The target was the Restriction system protein Mrr-like N-terminal domain-containing protein from a Crocinitomicaceae bacterium.

Target sequence: MDSREQLQKSLVCMSLKTFIMSVPKQEDAFYPLLDVLAHGKPMWYENMRKRAKEKHFMHLDSIDLIATHSNGQPLLLNRMGWAKINLCIAGFIRTPARDVVQITEAGLAIWKRGTCGWKDLHATAEWQQKMGSEMPK

Starting minibinder sequence: MKKMTPQEKQAEKARQFLEAVKKGEDLELEGPQGQKITADKANSKATTISAIANFMDIFEMLAVDGKETEADKELDALIDELVKIAEQ

A model of the two together, with the target as the first chain:
């Protein structure tokens, strides 16, 4: 009844908005997802998210206690879901089968640069073709 | 007849959701993964968290060079109101 209870008290005092902003955003997950897929082989979607959390977001384990989405999943995992969808739109990831993900050649090229942000996604022809009418000028 | 920008459309959806929450009325949103987010009379903190994150995540996708539009400012204010309700 000490460190865990004290952590929960601190998180309860944090404003909900500040808390939601403290969870990594979709953009923060782009490179981590590519990194765990960089071996090039197909992976189960669930394992991709688990390994990305373990390798790149381990310091956020306590956040899973508080920030659940209405579907019962932690907010971080939902944001990784968003990140996967957008990486697919940009052509950096593909889904060869249900619940299976795999990095593409374009995804490997971006991964080798060591970082991946919205600018990299928006620059692809695939993104512009699928999302161009939905983006601000 | 004016065309709304994508950001203006999302701010309007956020405004409608906030009004539904205040009145205890149903309003359904579709999230980025196809999930349904419903305002209802017994609105929960988890539902409000989901709605706030949904609007923030969509605006993140729409952002250009970090420039803040008037719709972004309106969304921030609407999120503050939703947070206030969720923290009651």
């Amino acid at each position: 009844m000490d460190s865990r209870e004290q952590l929960q008290k601190s998180l309860v005092c944090m404003s909900l908005k500040t808390f939601i902003m403290s969870v990594p955003k979709q953009e923060d997950a782009f490179y981590p997802l590519l990194d765990v897929l960089a071996h090039g082989k197909p992976m189960w979607y669930e394992n991709m998210r688990k390994r990305a959390k373990e390798k790149h977001f381990m310091h956020l384990d306590s956040i899973d206690l508080i920030a659940t989405h209405s579907n019962g999943q932690p907010l971080l995992l939902n944001r990784m879901g968003w990140a996967k969808i957008n990486l697919c739109i940009a052509g950096f990831i593909r889904t060869p089968a249900r619940d299976v993900v795999q990095i593409t050649e374009a995804g490997l090229a971006i991964w080798k640069r060591g970082t991946c942000g919205w600018k990299d996604l928006h620059a692809t022809a695939e993104w512009q073709q699928k999302m161009g009418s939905e983006m601000p000028k | 007849m004016k065309k709304m920008t994508p950001q203006e459309k999302q701010a309007e959806k956020a405004r409608q959701f906030l009004e539904a929450v205040k009145k205890g009325e149903d309003l359904e949103l579709e999230g980025p993964q196809g999930q349904k987010i419903t305002a209802d009379k017994a609105n929960s903190k988890a539902t409000t968290i989901s709605a706030i994150a949904n609007f923030m995540d969509i605006f993140e996708m729409l952002a250009v060079d970090g420039k803040e539009t008037e719709a972004d400012k309106e969304l921030d204010a609407l999120i503050d109101e939703l947070v206030k309700i969720a923290e009651q």

Every structure and binding effect described here was predicted by computer, and none was measured at the bench.

## Variant 1: D57L/M61Y

We began with D57L/M61Y, in the binder's second helix, and it was predicted to destabilize the complex severely compared with the starting design, our first reference. Asp57 had formed a salt bridge with target Arg79, while Met61 had nestled among target Asn86, Trp118, Trp127 and Met131. The variant could not be placed reliably. Leucine cannot pair with a charge, and tyrosine is bulkier and stiffer than methionine, so either swap could have been responsible.

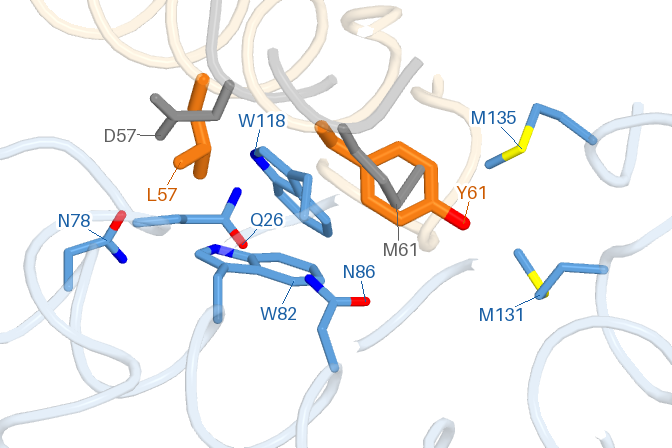
D57L/M61Y, with old side chains in gray, new ones in orange and target residues, including Gln26, Trp82, Trp118 and Met131, in blue. Each close-up shows one of several predicted models, with close polar atoms joined by dashes; the text follows the consensus of the predictions, so the two can differ.

## Variant 2: P32K

With P32K, in a binder loop, predicted affinity fell. Pro32 had rested against target Trp82, and no dependable arrangement emerged with lysine. Proline offers a compact ring and restrains its loop, and perhaps a flexible, charged chain replaced neither property.

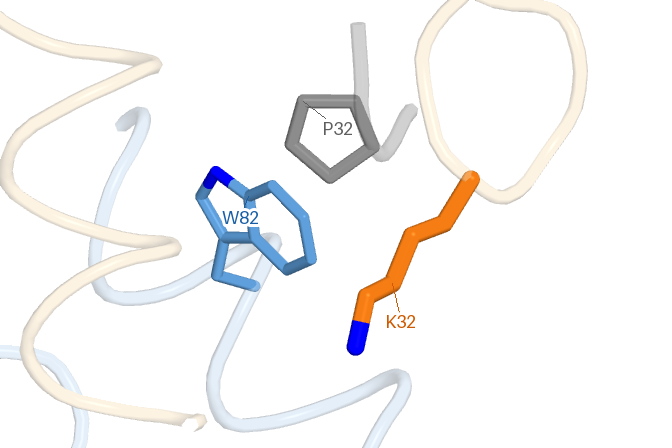
P32K beside target Trp82, with the variant overlaid on the reference pose.

## Variant 3: L62D

L62D brought a large predicted loss. Leu62, in the binder's second helix, had only grazed target Glu134, Met135 and Pro136. The variant's placement was uncertain, but aspartate plausibly put an unwelcome negative charge beside a glutamate and two nonpolar residues.

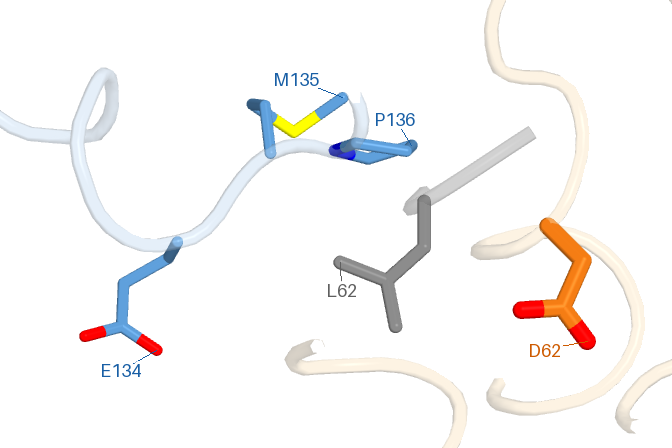
L62D overlaid on the reference pose, near target Glu134, Met135 and Pro136.

## Variant 4: E60G/A63G

Next came E60G/A63G, which was predicted to bind more weakly. Binder Glu60 had lain against target Lys25 and Gln26 and hydrogen-bonded to Trp118 and the Glu27 backbone. Ala63, in the following loop, had hardly reached target His122. The new contacts were unresolved. Losing the glutamate may have mattered, or two glycines may have frayed the helix end.

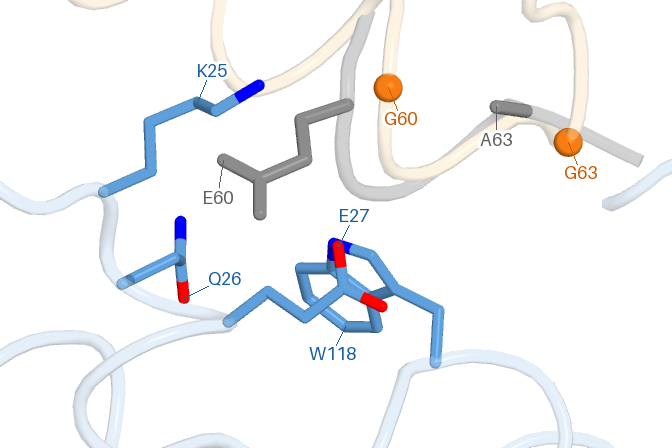
E60G/A63G with target Lys25, Gln26, Glu27 and Trp118.

## Variant 5: K36S/L62V

Predicted affinity also fell with K36S/L62V. Both binder residues had been peripheral, with Lys36, on the second strand, brushing target Ser70, and Leu62 brushing the target's Glu134 to Pro136 stretch. No trustworthy pose emerged, and such faint contacts did not explain the result.

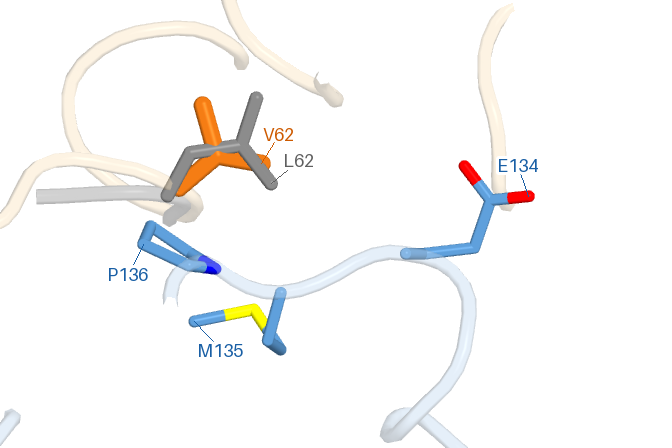
L62V beside target Glu134, Met135 and Pro136.

## Variant 6: D76I/I79E

In the binder's third helix, D76I/I79E was predicted to destabilize the complex greatly. Both residues had engaged target Lys17, Asp76 through a salt bridge and Ile79 through packing. Lysine has a charged tip on a greasy stem, and exchanging the acidic and nonpolar positions may have mismatched both parts, though the model was too uncertain to show it.

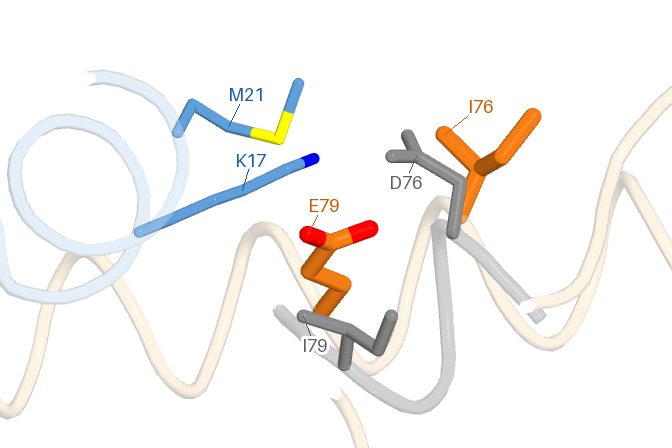
D76I/I79E superimposed on the reference pose, with target Lys17 and Met21.

## Variant 7: E60L

The single swap E60L produced a large predicted loss, and left the binder without a convincing placement. Leucine cannot make the hydrogen bonds that Glu60 had offered target Trp118 and the Glu27 backbone. That suggested this site needed polar chemistry, even with the like charge of target Glu27 nearby.

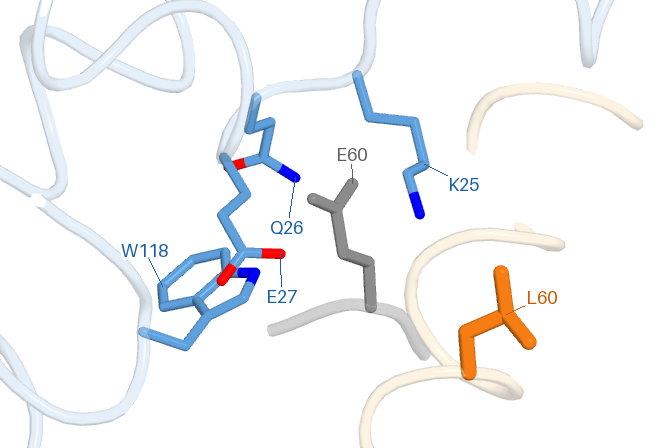
E60L laid onto the reference pose, among target Lys25, Gln26, Glu27 and Trp118.

## Variant 8: S50G

S50G was predicted to bind far more tightly, and it became the reference. Ser50, in the binder's second helix, had hydrogen-bonded to target His69 and Ser70, whereas glycine merely skimmed target Asn78 and Trp82. The binder shifted, bringing its Lys9 against target Glu134, its Ala53 against Trp82, and its Gln33 into a hydrogen bond with Gln26. Binder Pro32 and Asp57 left Trp82.

How could removing hydrogen bonds help? Possibly the serine hydroxyl had held the helix in a position that suited the rest of the interface less well.

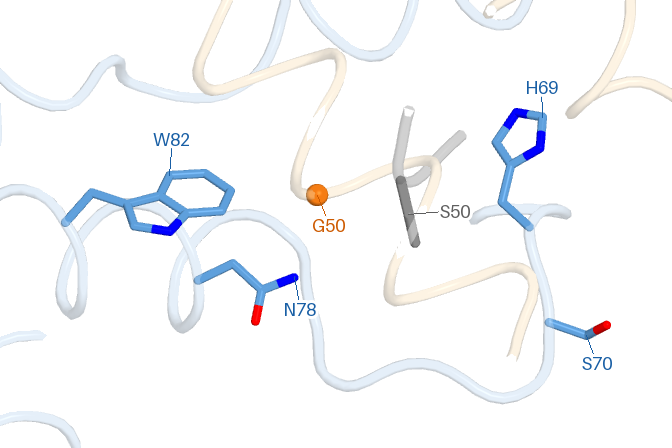
S50G with target His69, Ser70, Asn78 and Trp82.

## Variant 9: E60P

On the S50G background, E60P made predicted affinity fall steeply. In this reference, binder Glu60 formed a salt bridge with target Lys25. Proline removed that charge and probably distorted the helix, since it lacks a backbone amide hydrogen. Where this variant sat remained unclear.

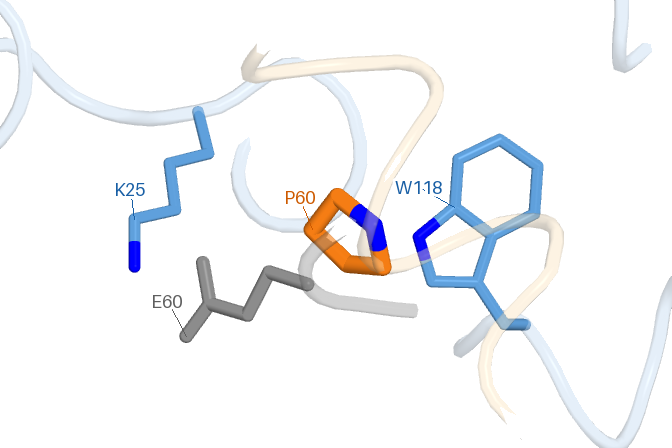
E60P near target Lys25 and Trp118.

## Variant 10: Q33F

The loop swap Q33F gave a predicted loss. Binder Gln33 had hydrogen-bonded to target Gln26 and touched Ile85, while phenylalanine settled against target Trp82 and Met131. The binder moved and picked up other contacts, but its Asn54 also lost a hydrogen bond to target Gln26. Aromatic packing apparently did not repay the polar contacts it displaced.

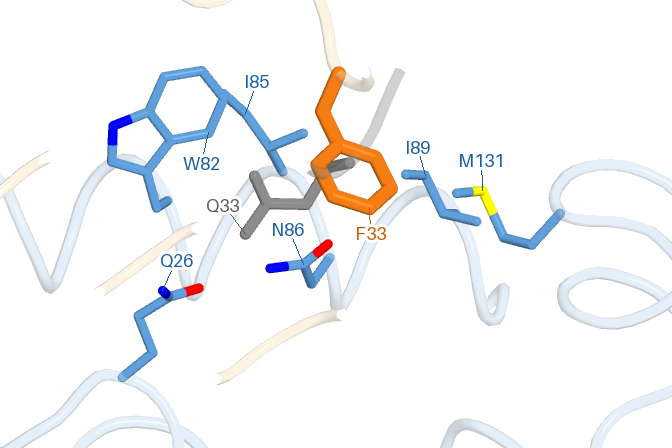
Q33F among target residues including Gln26, Trp82, Ile85 and Met131.

## Variant 11: E87Y

E87Y, at the end of the binder's third helix, was predicted to bind more weakly. Glu87 had both leaned on target Leu16 and hydrogen-bonded to its backbone. Tyrosine kept the packing and reached target Val12, but lost the bond. A carboxylate suits the exposed backbone at the start of a target helix, which may have been glutamate's advantage.

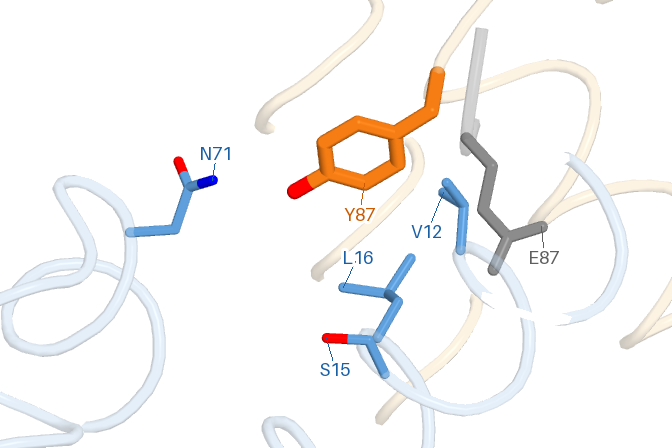
E87Y with target Val12, Ser15, Leu16 and Asn71.

## Variant 12: I58W

Back in the second helix, I58W was predicted to destabilize the complex. Binder Ile58 had fitted against target Trp118 and Met135, yet tryptophan found no lasting partner, and the binder changed position. The larger ring presumably did not fit the same space.

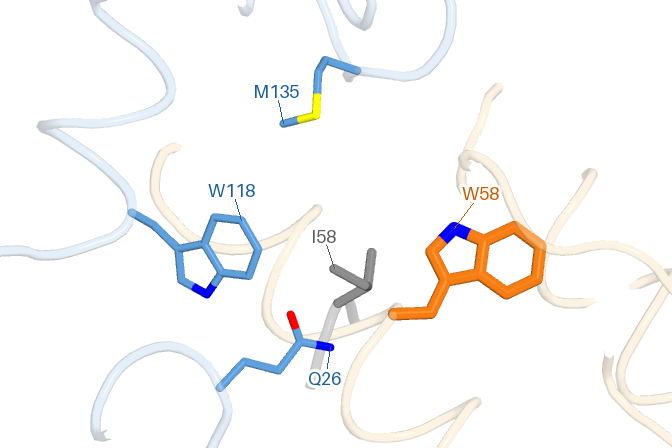
I58W beside target Gln26, Trp118 and Met135.

## Variant 13: D57T/E87L

D57T/E87L led to a heavy predicted loss. Binder Asp57 had hydrogen-bonded to target Gln26 and paired with Arg79, while binder Glu87 had held the target's Leu16 backbone. With both carboxylates gone, no reliable complex was modelled. Their separate costs were unknown, although the result echoed the earlier variants that removed either acid.

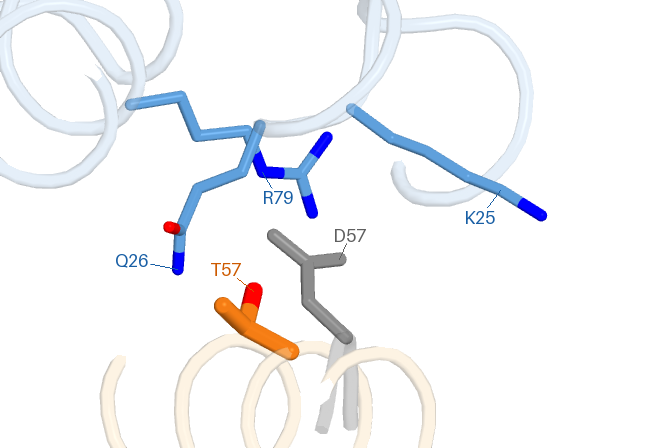
D57T with target Lys25, Gln26 and Arg79.

## Variant 14: A46N/I49M

With A46N/I49M, predicted affinity fell sharply. In the binder's second helix, Ala46 had just reached target Asn71, and Ile49 had sat against the nonpolar target pair Leu16 and Ile20. Both replacements were longer and might have crowded the interface, but with two swaps and no credible pose, that remained a guess.

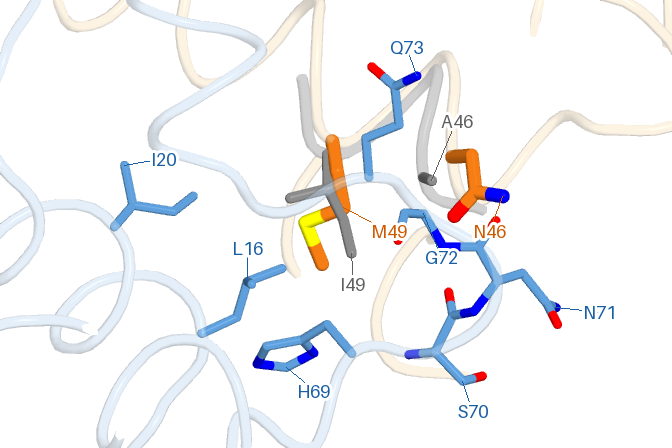
A46N/I49M overlaid on the reference pose, with target residues including Leu16, Ile20, His69 and Asn71.

## Variant 15: I49V

I49V was predicted to stabilize the complex, and it joined S50G in the reference. Valine, one carbon smaller, kept the contact with target Leu16 but let go of Ile20. As the binder resettled, its Gln7 met target Pro136, and its Gln33 traded target Gln26 for packing on Trp82 and a hydrogen bond to Asn86. The benefit may have come from this repositioning, with the local contact staying nonpolar.

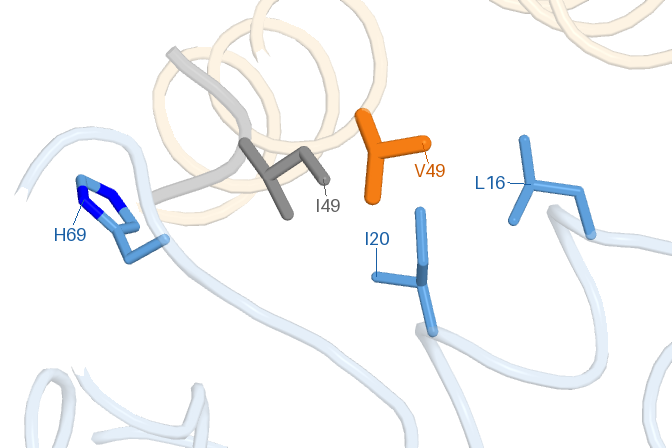
I49V near target Leu16, Ile20 and His69.

## Variant 16: G50A

G50A left predicted affinity essentially unchanged, so the reference kept glycine. Binder Gly50 had lightly touched target Thr68, His69 and Ser70. Alanine packed against His69 and made a backbone-to-backbone hydrogen bond with Thr68. There seemed to be room for a methyl group, though the added contacts brought no clear advantage.

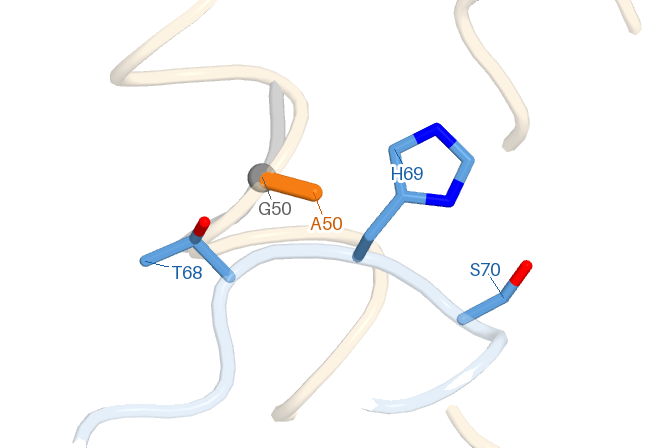
G50A beside target Thr68, His69 and Ser70.

## Variant 17: M61V/D76S

The pair M61V/D76S was predicted to bind much more weakly. Binder Met61 had reached target Trp118, Trp127 and Met131, with a backbone hydrogen bond to His122. In a shifted pose, valine kept only Trp118 of those and added target Pro136. Binder Asp76 had only grazed target Lys17, and serine made no consistent contact. That made the shorter side chain at position 61 the likelier cause, although neither swap was tested alone.

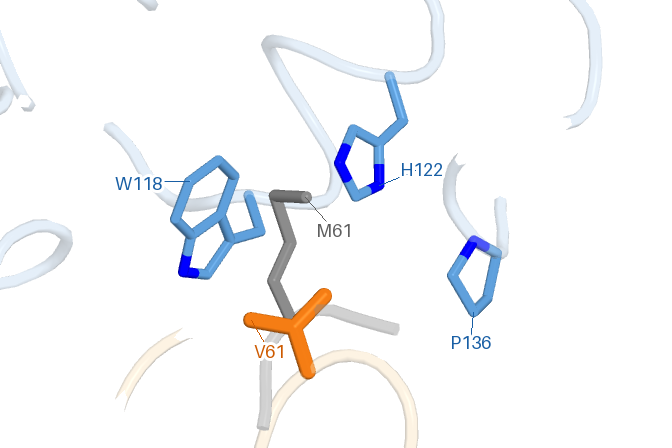
M61V with target Trp118, His122 and Pro136, the old binder overlaid on the new pose.

## Variant 18: Q35F

Q35F, on the binder's second strand, caused a large predicted loss. Gln35 had rested on target Trp82, and phenylalanine spread across Asn78, Trp82 and Ile85. Meanwhile, binder Gln33 lost its packing on Trp82 and its hydrogen bond to target Asn86. The ring may have won its contacts at the expense of a more useful neighbor.

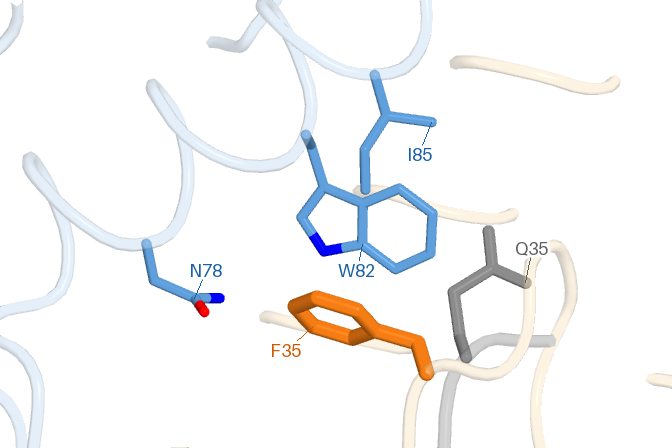
Q35F with target Asn78, Trp82 and Ile85.

## Variant 19: T47S/M56Q

Predicted affinity rose with T47S/M56Q, and both second-helix swaps were carried forward. Binder position 47 had no persistent target contact before or after. Met56 had packed against target Lys17 and Met21, whereas glutamine hydrogen-bonded to target Arg79. The backbone of binder Ala53 also bonded to Arg79, and binder Asp57 gained a bond to the target's Gln26 backbone. This polar network was a plausible explanation, but a contribution from T47S could not be excluded.

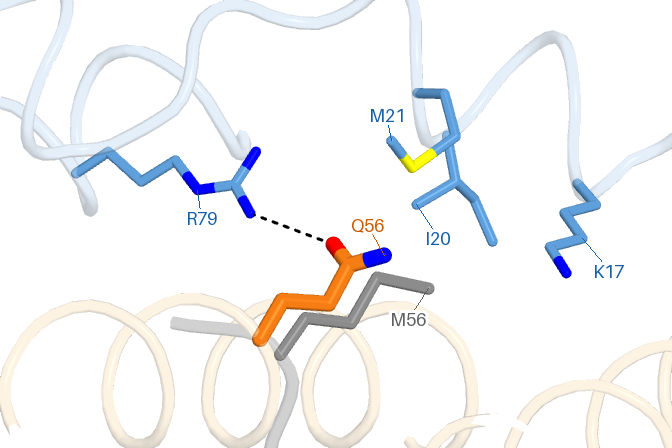
M56Q among target Lys17, Ile20, Met21 and Arg79.

## What the predictions favored

The best design overall carried T47S/I49V/S50G/M56Q and was predicted to bind far more tightly than the start, with a confidently modelled interface.

Final sequence: MKKMTPQEKQAEKARQFLEAVKKGEDLELEGPQGQKITADKANSKASTVGAIANFQDIFEMLAVDGKETEADKELDALIDELVKIAEQ

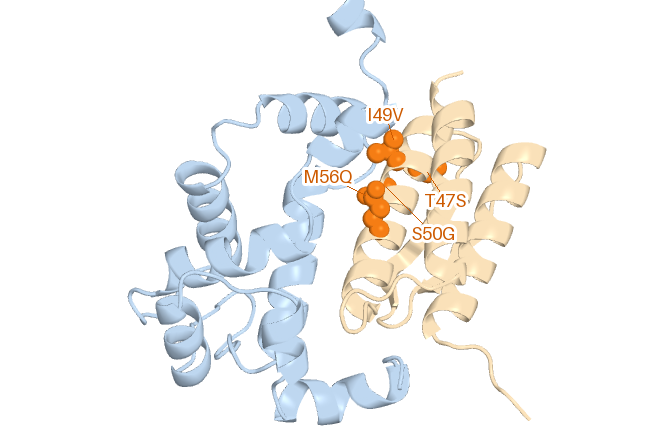
The whole final complex, with the target in pale blue, the binder in pale orange and side chains that differ from the start as orange spheres.

So what did this target want? The predictions favored a binder whose second helix had a polar center, with Gln56 and Asp57 engaging target Arg79, and an acid at position 60 meeting target Lys25. Nonpolar residues flanked that center. Binder Val49 and Ile52 ended up against target Ile20, while the long, flexible Met61 reached target Trp118, Trp127 and Met131, and binder Leu62 lay on target Met135 and Pro136. Binder position 50 did best as glycine or alanine.

Around that helix, the predictions favored glutamines at binder positions 33 and 35 beside target Trp82, and a glutamate at 87 for the target's Leu16 backbone. Binder Asp80 paired with target Lys17 in the final model, though it was never varied.

They disfavored removing the interface acids, putting proline at position 60 or a negative charge at 62, and introducing aromatic rings at 33, 35, 58 or 87. Against this target, predicted affinity was better served by small side chains at 49 and 50 and well-matched polar partners than by added bulk.